# Reading a Nanobody Interface on a Bacteroidaceae Lipocalin

## The starting design and how it sits

The target is a lipocalin family protein from Bacteroidaceae; lipocalins are small beta-barrel proteins, many of which carry small hydrophobic molecules.

Target sequence: MLVCLLALSAGFVSCSDDEEGFDTRLLIGRWELVSYEGYYYTPDGERIPYEEPVYGEYAEFFEDGTVYFDGDNGTWNASGNRLIVNGTEASGAFTVASLTSTELILEVSGRDEYGEYFDRTIFHRVE

The binder is a nanobody of 113 residues, numbered here sequentially along the chain rather than by an antibody scheme.

Starting binder sequence: DVQLQASGGGSVQAGGSLRLSCVASQNIFEYGLVGWYRQVPGSQRERVALIIGGRIRYAGSVEGRFTISRDNAKNSIYLQMNNLKPEDSAVYYCRAGGDDDYWGQGTQVTVSS

Predicted structure:
């Protein structure tokens, strides 16, 4: 029972593991944007998928908090498992769903006048 | 059978402006992923400006210079292109994507330095 957090031990708050940060040192470097995909839920509840393979676009993250993205310079910072980017076309607050030596996956969800949406951006590290 | 017809391309000097139009034979721009792409010979088509539901996304290289708009009453989308640069030269294609995927025939934009 996940309720064990309160009934058994207050120190057993493993639910906070979802908020652990990522290793920002792994973020540093150059990444190729390989796909952009997601879903859009209409007010009637219909799921509308979309996928855009992307070619020739790159992101580069620098230790000093700058990011270069497809001709634009901006800033980045991390807060928990979130990556915050400002000053570029890709500005936003993203969940870092995956960060390895070869793969970076950023996710965001929200709602607009057309319904709920979920976006996923997939990068591969450039050698 | 749905048809998309793009127009408004042409030649312009750097710093100039053009307005592209894309008219559909049916009302297909209201939902799904719609917008503009461009292609230089020998390269893949790249996104320029997209409307996904109530959200608009621009390629970084055109943000602040290009504006996409949609007029569902006219079955049309538009691309206002300001402060054009030689690297904007390409064939521009409109698209209406979803369960079915429709593309216009393209309109050439040439920007001279």
């Amino acid at each position: 029972m996940l309720v064990c957090l309160l009934a058994l031990s207050a120190g057993f708050v493993s639910c906070s593991d979802d908020e652990e940060g990522f290793d920002t040192r792994l973020l540093i470097g150059r990444w190729e944007l390989v796909s952009y995909e997601g879903y859009y839920y209409t007010p009637d509840g219909e799921r509308i998928p979309y996928e855009e393979p992307v070619y020739g676009e790159y992101a580069e993250f620098f230790e000093d908090g700058t990011v270069y993205f497809d001709g634009d310079n901006g800033t980045w910072n991390a807060s928990g498992n979130r990556l915050i980017v400002n000053g570029t076309e890709a500005s936003g607050a993203f969940t870092v769903a995956s960060l390895t030596s070869t793969e970076l996956i950023l996710e965001v969800s929200g709602r607009d006048e057309y319904g709920e949406y979920f976006d996923r951006t997939i990068f591969h590290r450039v050698e | 059978d749905v048809q998309l017809q793009a127009s408004g391309g042409g030649s312009v000097q750097a710093g100039g402006s053009l307005r592209l139009s894309c008219v559909a034979s049916q009302n297909i721009f209201e939902y799904g992923l719609v917008g503009w792409y461009r292609q230089v010979p020998g390269s893949q088509r790249e996104r320029v400006a997209l409307i996904i539901g109530g959200r608009i996304r621009y390629a970084g290289s055109v943000e602040g210079r290009f504006t996409i708009s949609r007029d569902n009453a006219k079955n049309s989308i538009y691309l206002q292109m300001n402060n054009l640069k030689p690297e904007d030269s390409a064939v521009y294609y409109c698209r209406a994507g979803g369960d079915d995927d429709y593309w216009g025939q393209g309109t050439q934009v040439t920007v001279s330095s």

Both the structures and the verdicts on binding below are computed, not measured; no experiment has tested any of these designs.

In the starting model, the binder meets a surface rich in tyrosines and acids. From CDR1, Y31 rests against the target's Y114 and L33 against its Y50. In CDR2, I52 also covers Y50, G54 offers a backbone H-bond to D112, R55 forms salt bridges with D112 and D119, and R57 reaches Y36 and D119. In CDR3, R95 pairs with the target's E52, while D99 sits uncomfortably near E46, acid facing acid. Framework residues add to the edges, among them R47, which pairs with the target's E57.

## The centre, around Y50 and E52

What do L33E in CDR1 and R95N in CDR3 do together to the starting design? The pair is predicted to diminish binding, so the starting design remains the incumbent. L33 had covered the target's Y50, and R95 had paired with its E52. The model of the variant is too uncertain to show what replaces those contacts. A likely reason is charge: one substitution adds an acid near the target's E52 and the other removes a base that paired with it. The two are not separated here.

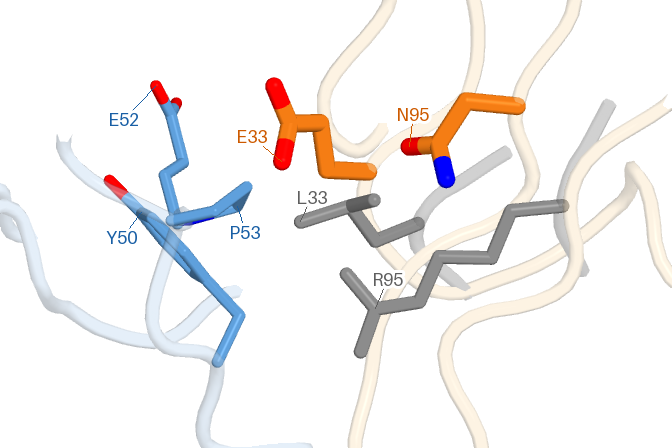
Close-up of L33E and R95N, with the target's Y50, E52 and P53. These views use one predicted model apiece and draw its polar contacts as dashes; a bond that most other predictions lack is treated as absent in the text.

## The tip of CDR2, near Y40, D112 and Y114

Can the glycine at the CDR2 tip become a large aromatic, G53Y? This substitution is predicted to diminish binding, and it is not kept. G53 only grazes the target's Y40, D112 and Y114. The variant has no dependable placement, so its new contacts cannot be read. Tyrosine's bulk may be hard to fit where glycine had no side chain, but that is only a possibility.

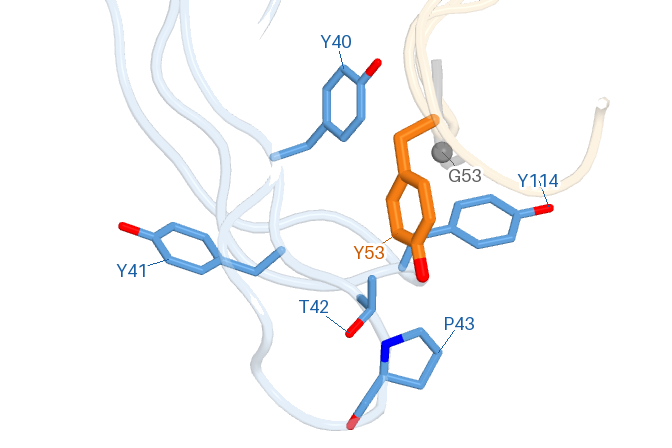
Close-up of G53Y, with the target's Y40, Y41, T42, P43 and Y114.

What follows from R55Y and Y58K, both in CDR2? Together they are predicted to diminish binding greatly, and the incumbent stands. R55 had held salt bridges with the target's D112 and D119 while lying against Y117; Y58 had no steady contact. The variant's pose is again unreliable. Losing a positive charge that faces two acids is the likelier cause, though Y58K is not tested apart from it.

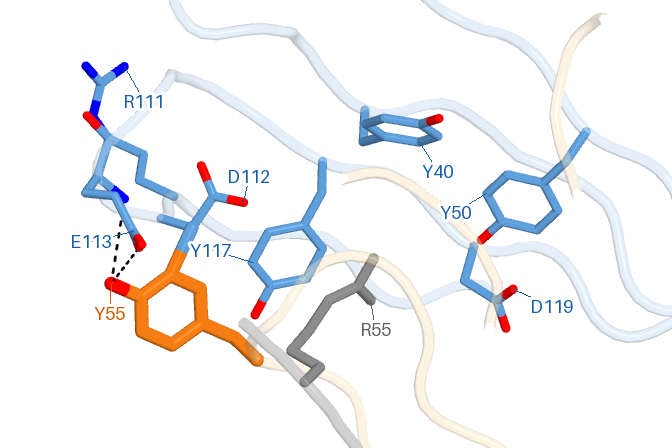
Close-up of R55Y, with the target's Y40, Y50, R111, D112, E113, Y117 and D119.

Does a long, charged side chain do better at the tip, as in G53R? It is predicted to diminish binding, and G53 stays. Yet R53 makes plenty of contact: it lies against the target's Y40, Y41 and Y114 and H-bonds to the backbone of Y41 and Y114. Elsewhere, G54 loses its backbone H-bond to D112, and R70 loses its H-bond to Y114. Perhaps the new contacts do not repay those losses; a longer list of contacts is not in itself a better interface.

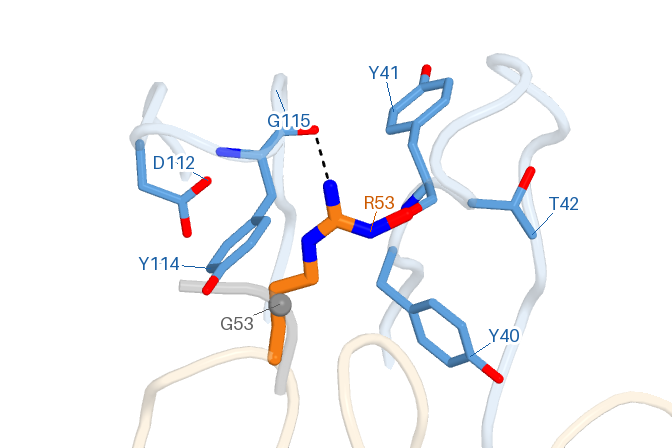
Close-up of G53R, with the target's Y40, Y41, T42, D112, Y114 and G115.

## The CDR3 edge, near E46 and I48

How does the design respond to E30V in CDR1 together with G98Y in CDR3? The pair is predicted to boost binding, and both substitutions carry forward in a new incumbent. G98 had no steady contact, whereas Y98 H-bonds to the target's E46 and rests against I48. At position 30, a faint touch on Y114 becomes a faint touch on P43. R70 loses its H-bond to Y114. Tyrosine offers both a ring and a hydroxyl, which may suit this mixed patch, but the pair shares the credit.

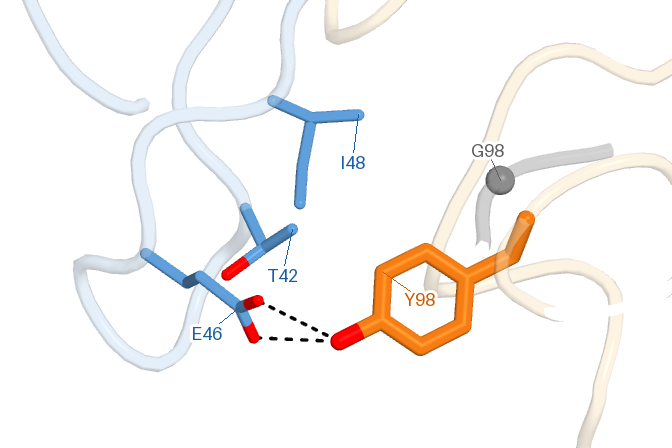
Close-up of G98Y, with the target's T42, E46 and I48.

## Between the centre and the CDR2 tip

Would L33R and G54D, made together, improve the new incumbent? They are predicted to diminish binding and are dropped. R33 still lies against the target's Y50 and gains a salt bridge with E52, but the backbone H-bond from position 33 to Y40 disappears. D54 sits against D112 and close to E113, like charge near like charge, in place of G54's backbone H-bond to D112. Y98 also loses its H-bond to E46. One reading is that the new salt bridge does not cover these costs; the pair leaves the blame undivided.

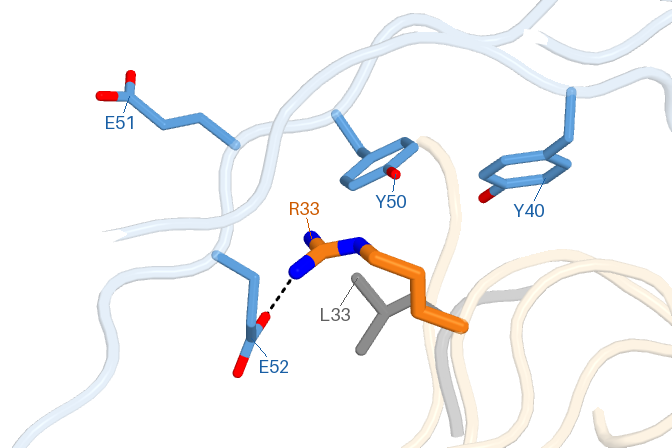
Close-up of L33R, with the target's Y40, Y50, E51 and E52.

What if the tip takes a small polar residue, G53N, on its own? It is predicted to diminish binding, so G53 remains. N53 does settle against the target's Y40 and Y114, Y31 now meets Y114, and R70 regains an H-bond there. Against this, the backbone H-bonds from L33 to Y40 and from G54 to D112 are lost, as is the H-bond from Y98 to E46. The losses may outweigh the gains.

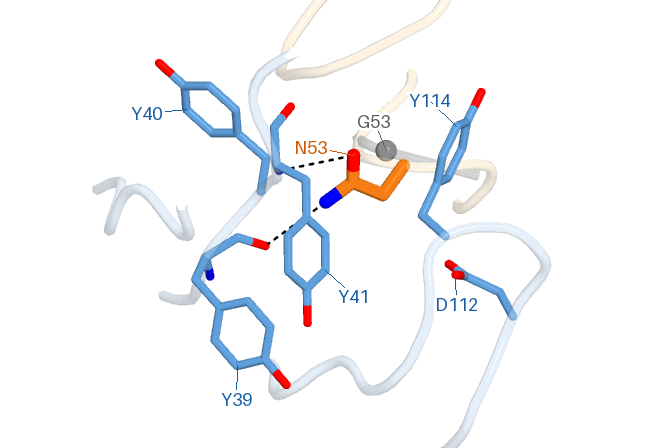
Close-up of G53N, with the target's Y39, Y40, Y41, D112 and Y114.

And if G53N is joined by G54D? This pair is predicted to boost binding, and both substitutions enter the new incumbent. N53 now lies against the target's Y40, D112 and Y114, and H-bonds to D112 and to the backbone of Y41. Y31 meets Y114, L33 touches E52, and I52 reaches Y36. The price is L33's backbone H-bond to Y40 and R47's contacts with Y36. Since G53N alone does worse, the aspartate matters in this pairing, even though it sits near the acidic D112; possibly it helps N53 hold its place.

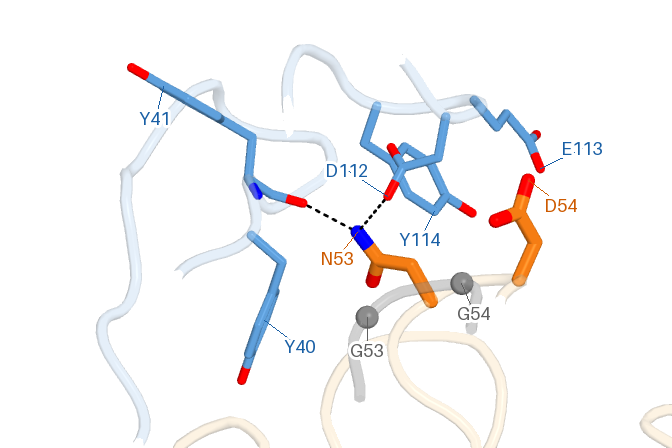
Close-up of G53N and G54D, with the target's Y40, Y41, D112, E113 and Y114.

## The CDR2 flank, near Y36 and D119

Is one base as good as another in R57K? The substitution is predicted to boost binding, and K57 carries forward. Its own contacts look unchanged: an H-bond to the target's Y36, contact with that ring, and a salt bridge with D119. What differs is in CDR3, where Y98 now rests against Y50 and H-bonds to the backbone of E51. Lysine keeps the positive charge, but the contacts at position 57 do not explain the gain.

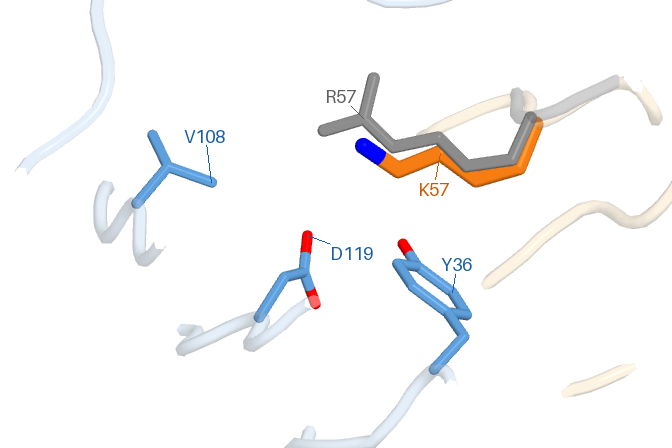
Close-up of R57K, with the target's Y36, V108 and D119.

## Across CDR1 and CDR2, from P43 to D119

Do two added bases, L33R and D54K, suit this acidic surface? Together they are predicted to diminish binding greatly, and the incumbent is unchanged. L33 had covered the target's Y50, and D54 had H-bonded to the backbone of E113. The variant has no trustworthy pose, so the fate of those contacts is unknown. Positive charge near acids is evidently not enough by itself, and the two substitutions cannot be told apart.

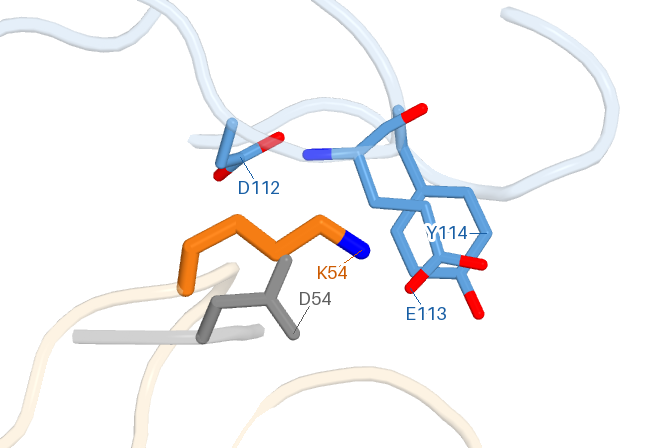
Close-up of D54K, laid onto the earlier design's pose, with the target's D112, E113 and Y114.

Can an acid replace the CDR1 aromatic, as in Y31E? It is predicted to diminish binding, and Y31 stays. Y31 touches the target's T42, P43 and Y114; E31 keeps the last two but loses T42. A charged side chain without a ring is probably a poorer partner for a proline and a tyrosine.

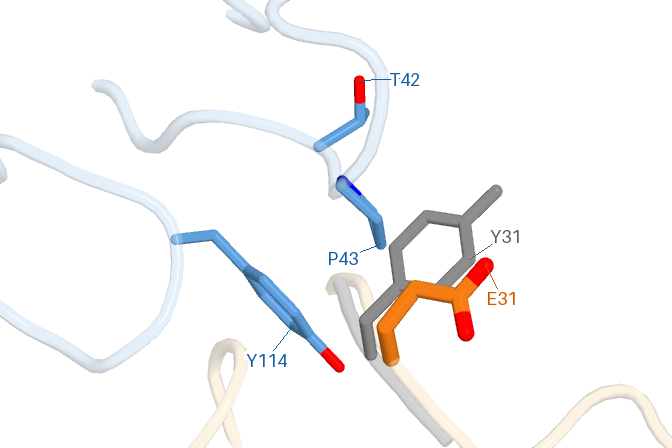
Close-up of Y31E, with the target's T42, P43 and Y114.

How much does side-chain shape matter in I52L? This substitution is predicted to diminish binding, and I52 is retained. I52 touches the target's Y36, Y40 and Y50, while L52 misses Y36. K57 also loses its contact with the Y36 ring, and Y98 loses both Y50 and the backbone of E51. Leucine is equally greasy and equal in size, so the difference in branching is a plausible cause.

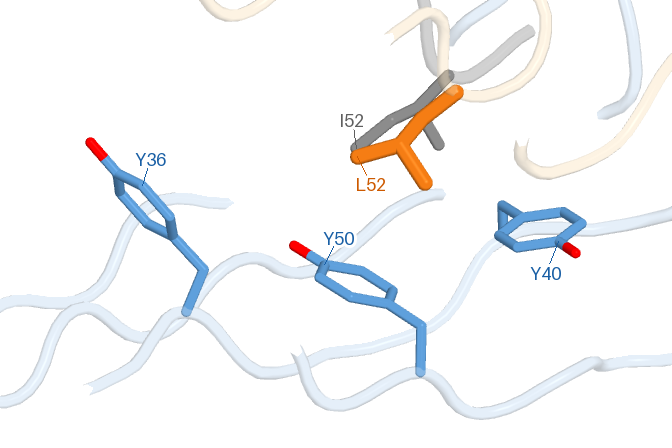
Close-up of I52L, with the target's Y36, Y40 and Y50.

Could a smaller, more weakly basic residue serve at position 55, as in R55H? It is predicted to diminish binding greatly, and R55 stays. H55 still rests against the target's Y117, but both salt bridges, with D112 and D119, are gone. N53 also loses its H-bond to the backbone of Y41, and a few new contacts elsewhere do not compensate. The missing charge pairing is the likely reason.

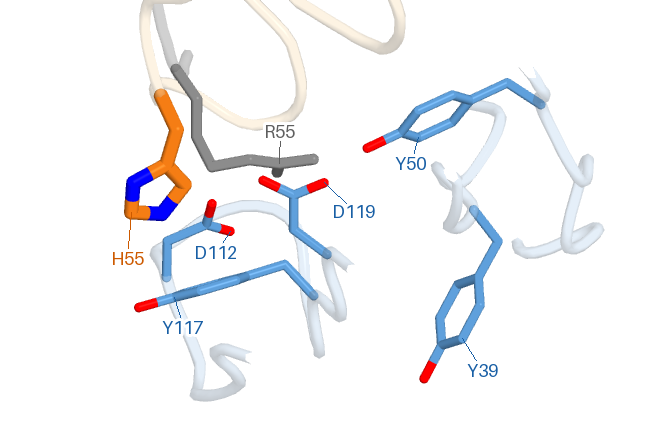
Close-up of R55H, with the target's Y39, Y50, D112, Y117 and D119.

What do V30I in CDR1 and Y58F in CDR2 do together? They are predicted to diminish binding greatly, and neither is kept. I30 actually gains a backbone H-bond to the target's Y114, while position 58 trades a faint touch on E89 for one on E57. The visible damage is at neighbours: N53 loses D112, and I52 loses Y40. The contacts at the two substituted positions do not explain so large a drop.

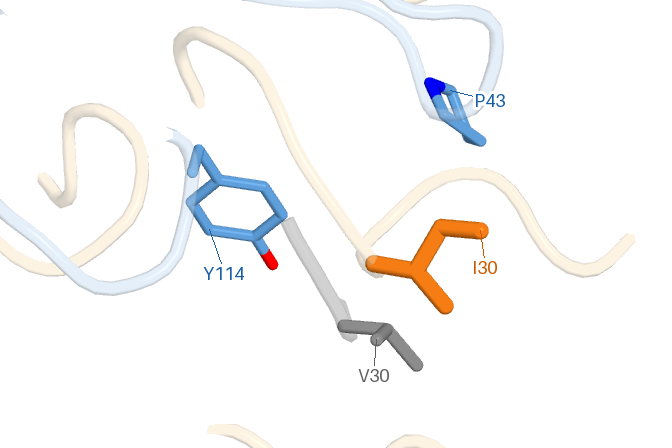
Close-up of V30I, with the target's P43 and Y114.

Does D54 need its charge, or would D54N do? The substitution is predicted to diminish binding greatly, so D54 remains. N54 loses the H-bond to the backbone of the target's E113 and leans on Y114 instead. N53 lets go of D112, and Y98 of Y50. Asparagine is similar in size but uncharged, so the aspartate's charge may help secure this part of the loop.

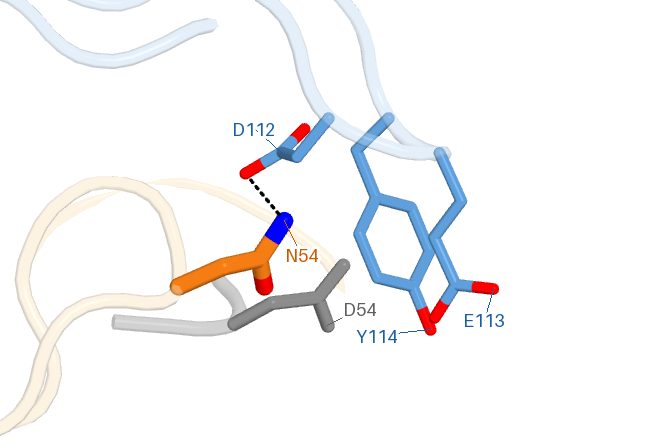
Close-up of D54N, with the target's D112, E113 and Y114.

What happens if position 30 returns to its original acid, V30E? Binding is predicted to stay about the same, and the incumbent keeps V30. Either residue merely grazes the target's Y114, which fits the flat result. It also hints that G98Y, rather than E30V, did more in their shared trial, though the surrounding design has changed since.

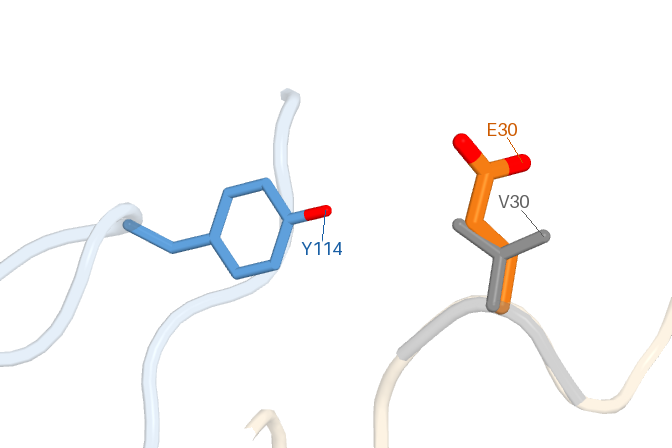
Close-up of V30E, with the target's Y114.

Does adding L50I to V30E change the picture? No real difference is predicted, and neither is adopted. Position 30 still only skims the target's Y114, and position 50 has no steady contact before or after. With so little at stake in either place, a neutral result is unsurprising.

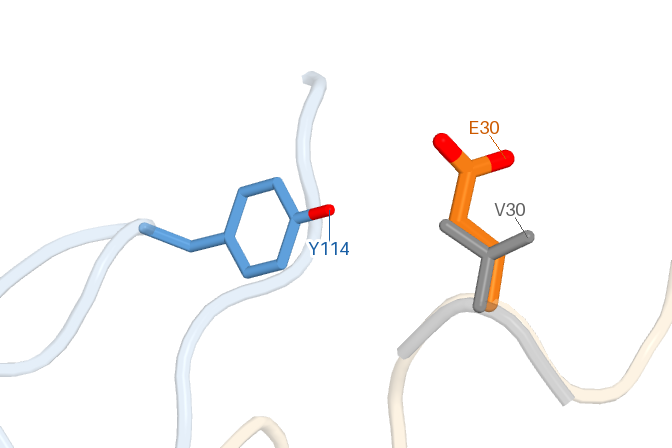
Close-up of V30E, with the target's Y114.

Finally, what do L33R and I52L do as a pair? Predicted binding is about the same, so the incumbent stands. R33 gives up the target's Y50 for a salt bridge with E52 and a backbone H-bond to Y40, while L52 again misses Y36. Y98 exchanges Y50 and the backbone of E51 for Y40 and T42. Because I52L alone does worse, L33R may offset its cost here.

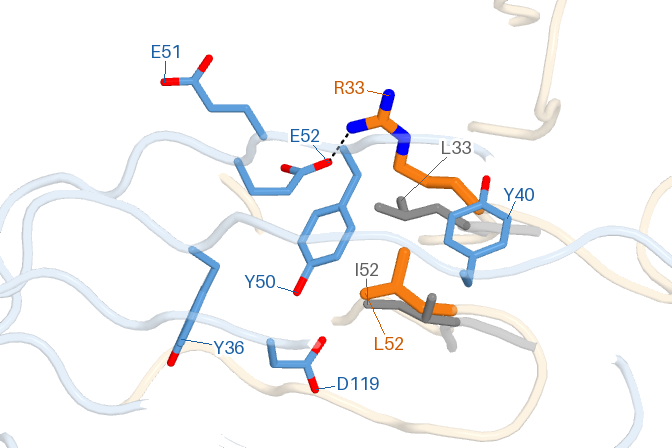
Close-up of I52L and L33R, with the target's Y36, Y40, Y50, E51, E52 and D119.

## The best design and what this target wants

The overall best is the incumbent after R57K, carrying E30V, G53N, G54D, R57K and G98Y. It is predicted to bind far better than the starting design, with moderate confidence in its interface.

Final binder sequence: DVQLQASGGGSVQAGGSLRLSCVASQNIFVYGLVGWYRQVPGSQRERVALIINDRIKYAGSVEGRFTISRDNAKNSIYLQMNNLKPEDSAVYYCRAGYDDDYWGQGTQVTVSS

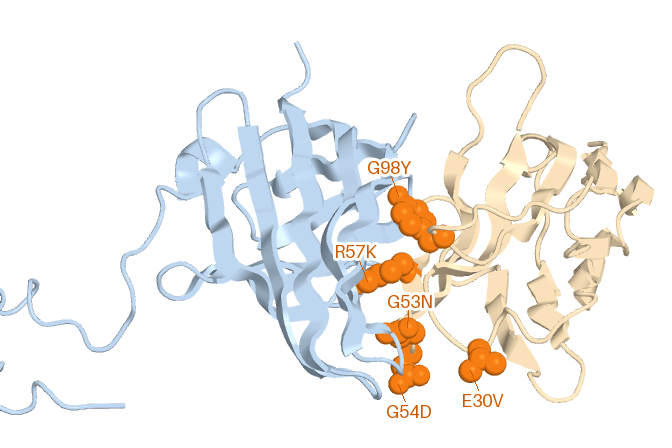
The whole final complex, with the target pale blue, the binder pale orange and the side chains that differ from the start as orange spheres.

The predictions favor, above all, a strong base at position 55, facing the target's D112 and D119; tyrosine and histidine both fare far worse there. At position 57, lysine is preferred to arginine, and both keep the charge pairing with D119.

At the CDR2 tip, they favor N53 and D54 as a unit. Asparagine alone, tyrosine or arginine at 53 does worse beside G54, and D54N is costly once N53 is present. An aromatic at 31 suits the target's P43 and Y114, and isoleucine at 52 suits its tyrosines, though leucine seems tolerable alongside R33. Y98 looks useful against the target's Y50 and E51, but it was only tried together with E30V.

Some advice stays tentative. R95 pairs with the target's E52, yet was changed only alongside L33E. Arginine at 33 has never been tested alone. Positions 30 and 50 appear to matter little, although V30I with Y58F does badly for reasons the contacts leave open.

What the predictions advise against is removing a base that faces the target's acids, putting an acid in place of Y31, or judging a substitution by its own new contacts while its neighbours lose theirs.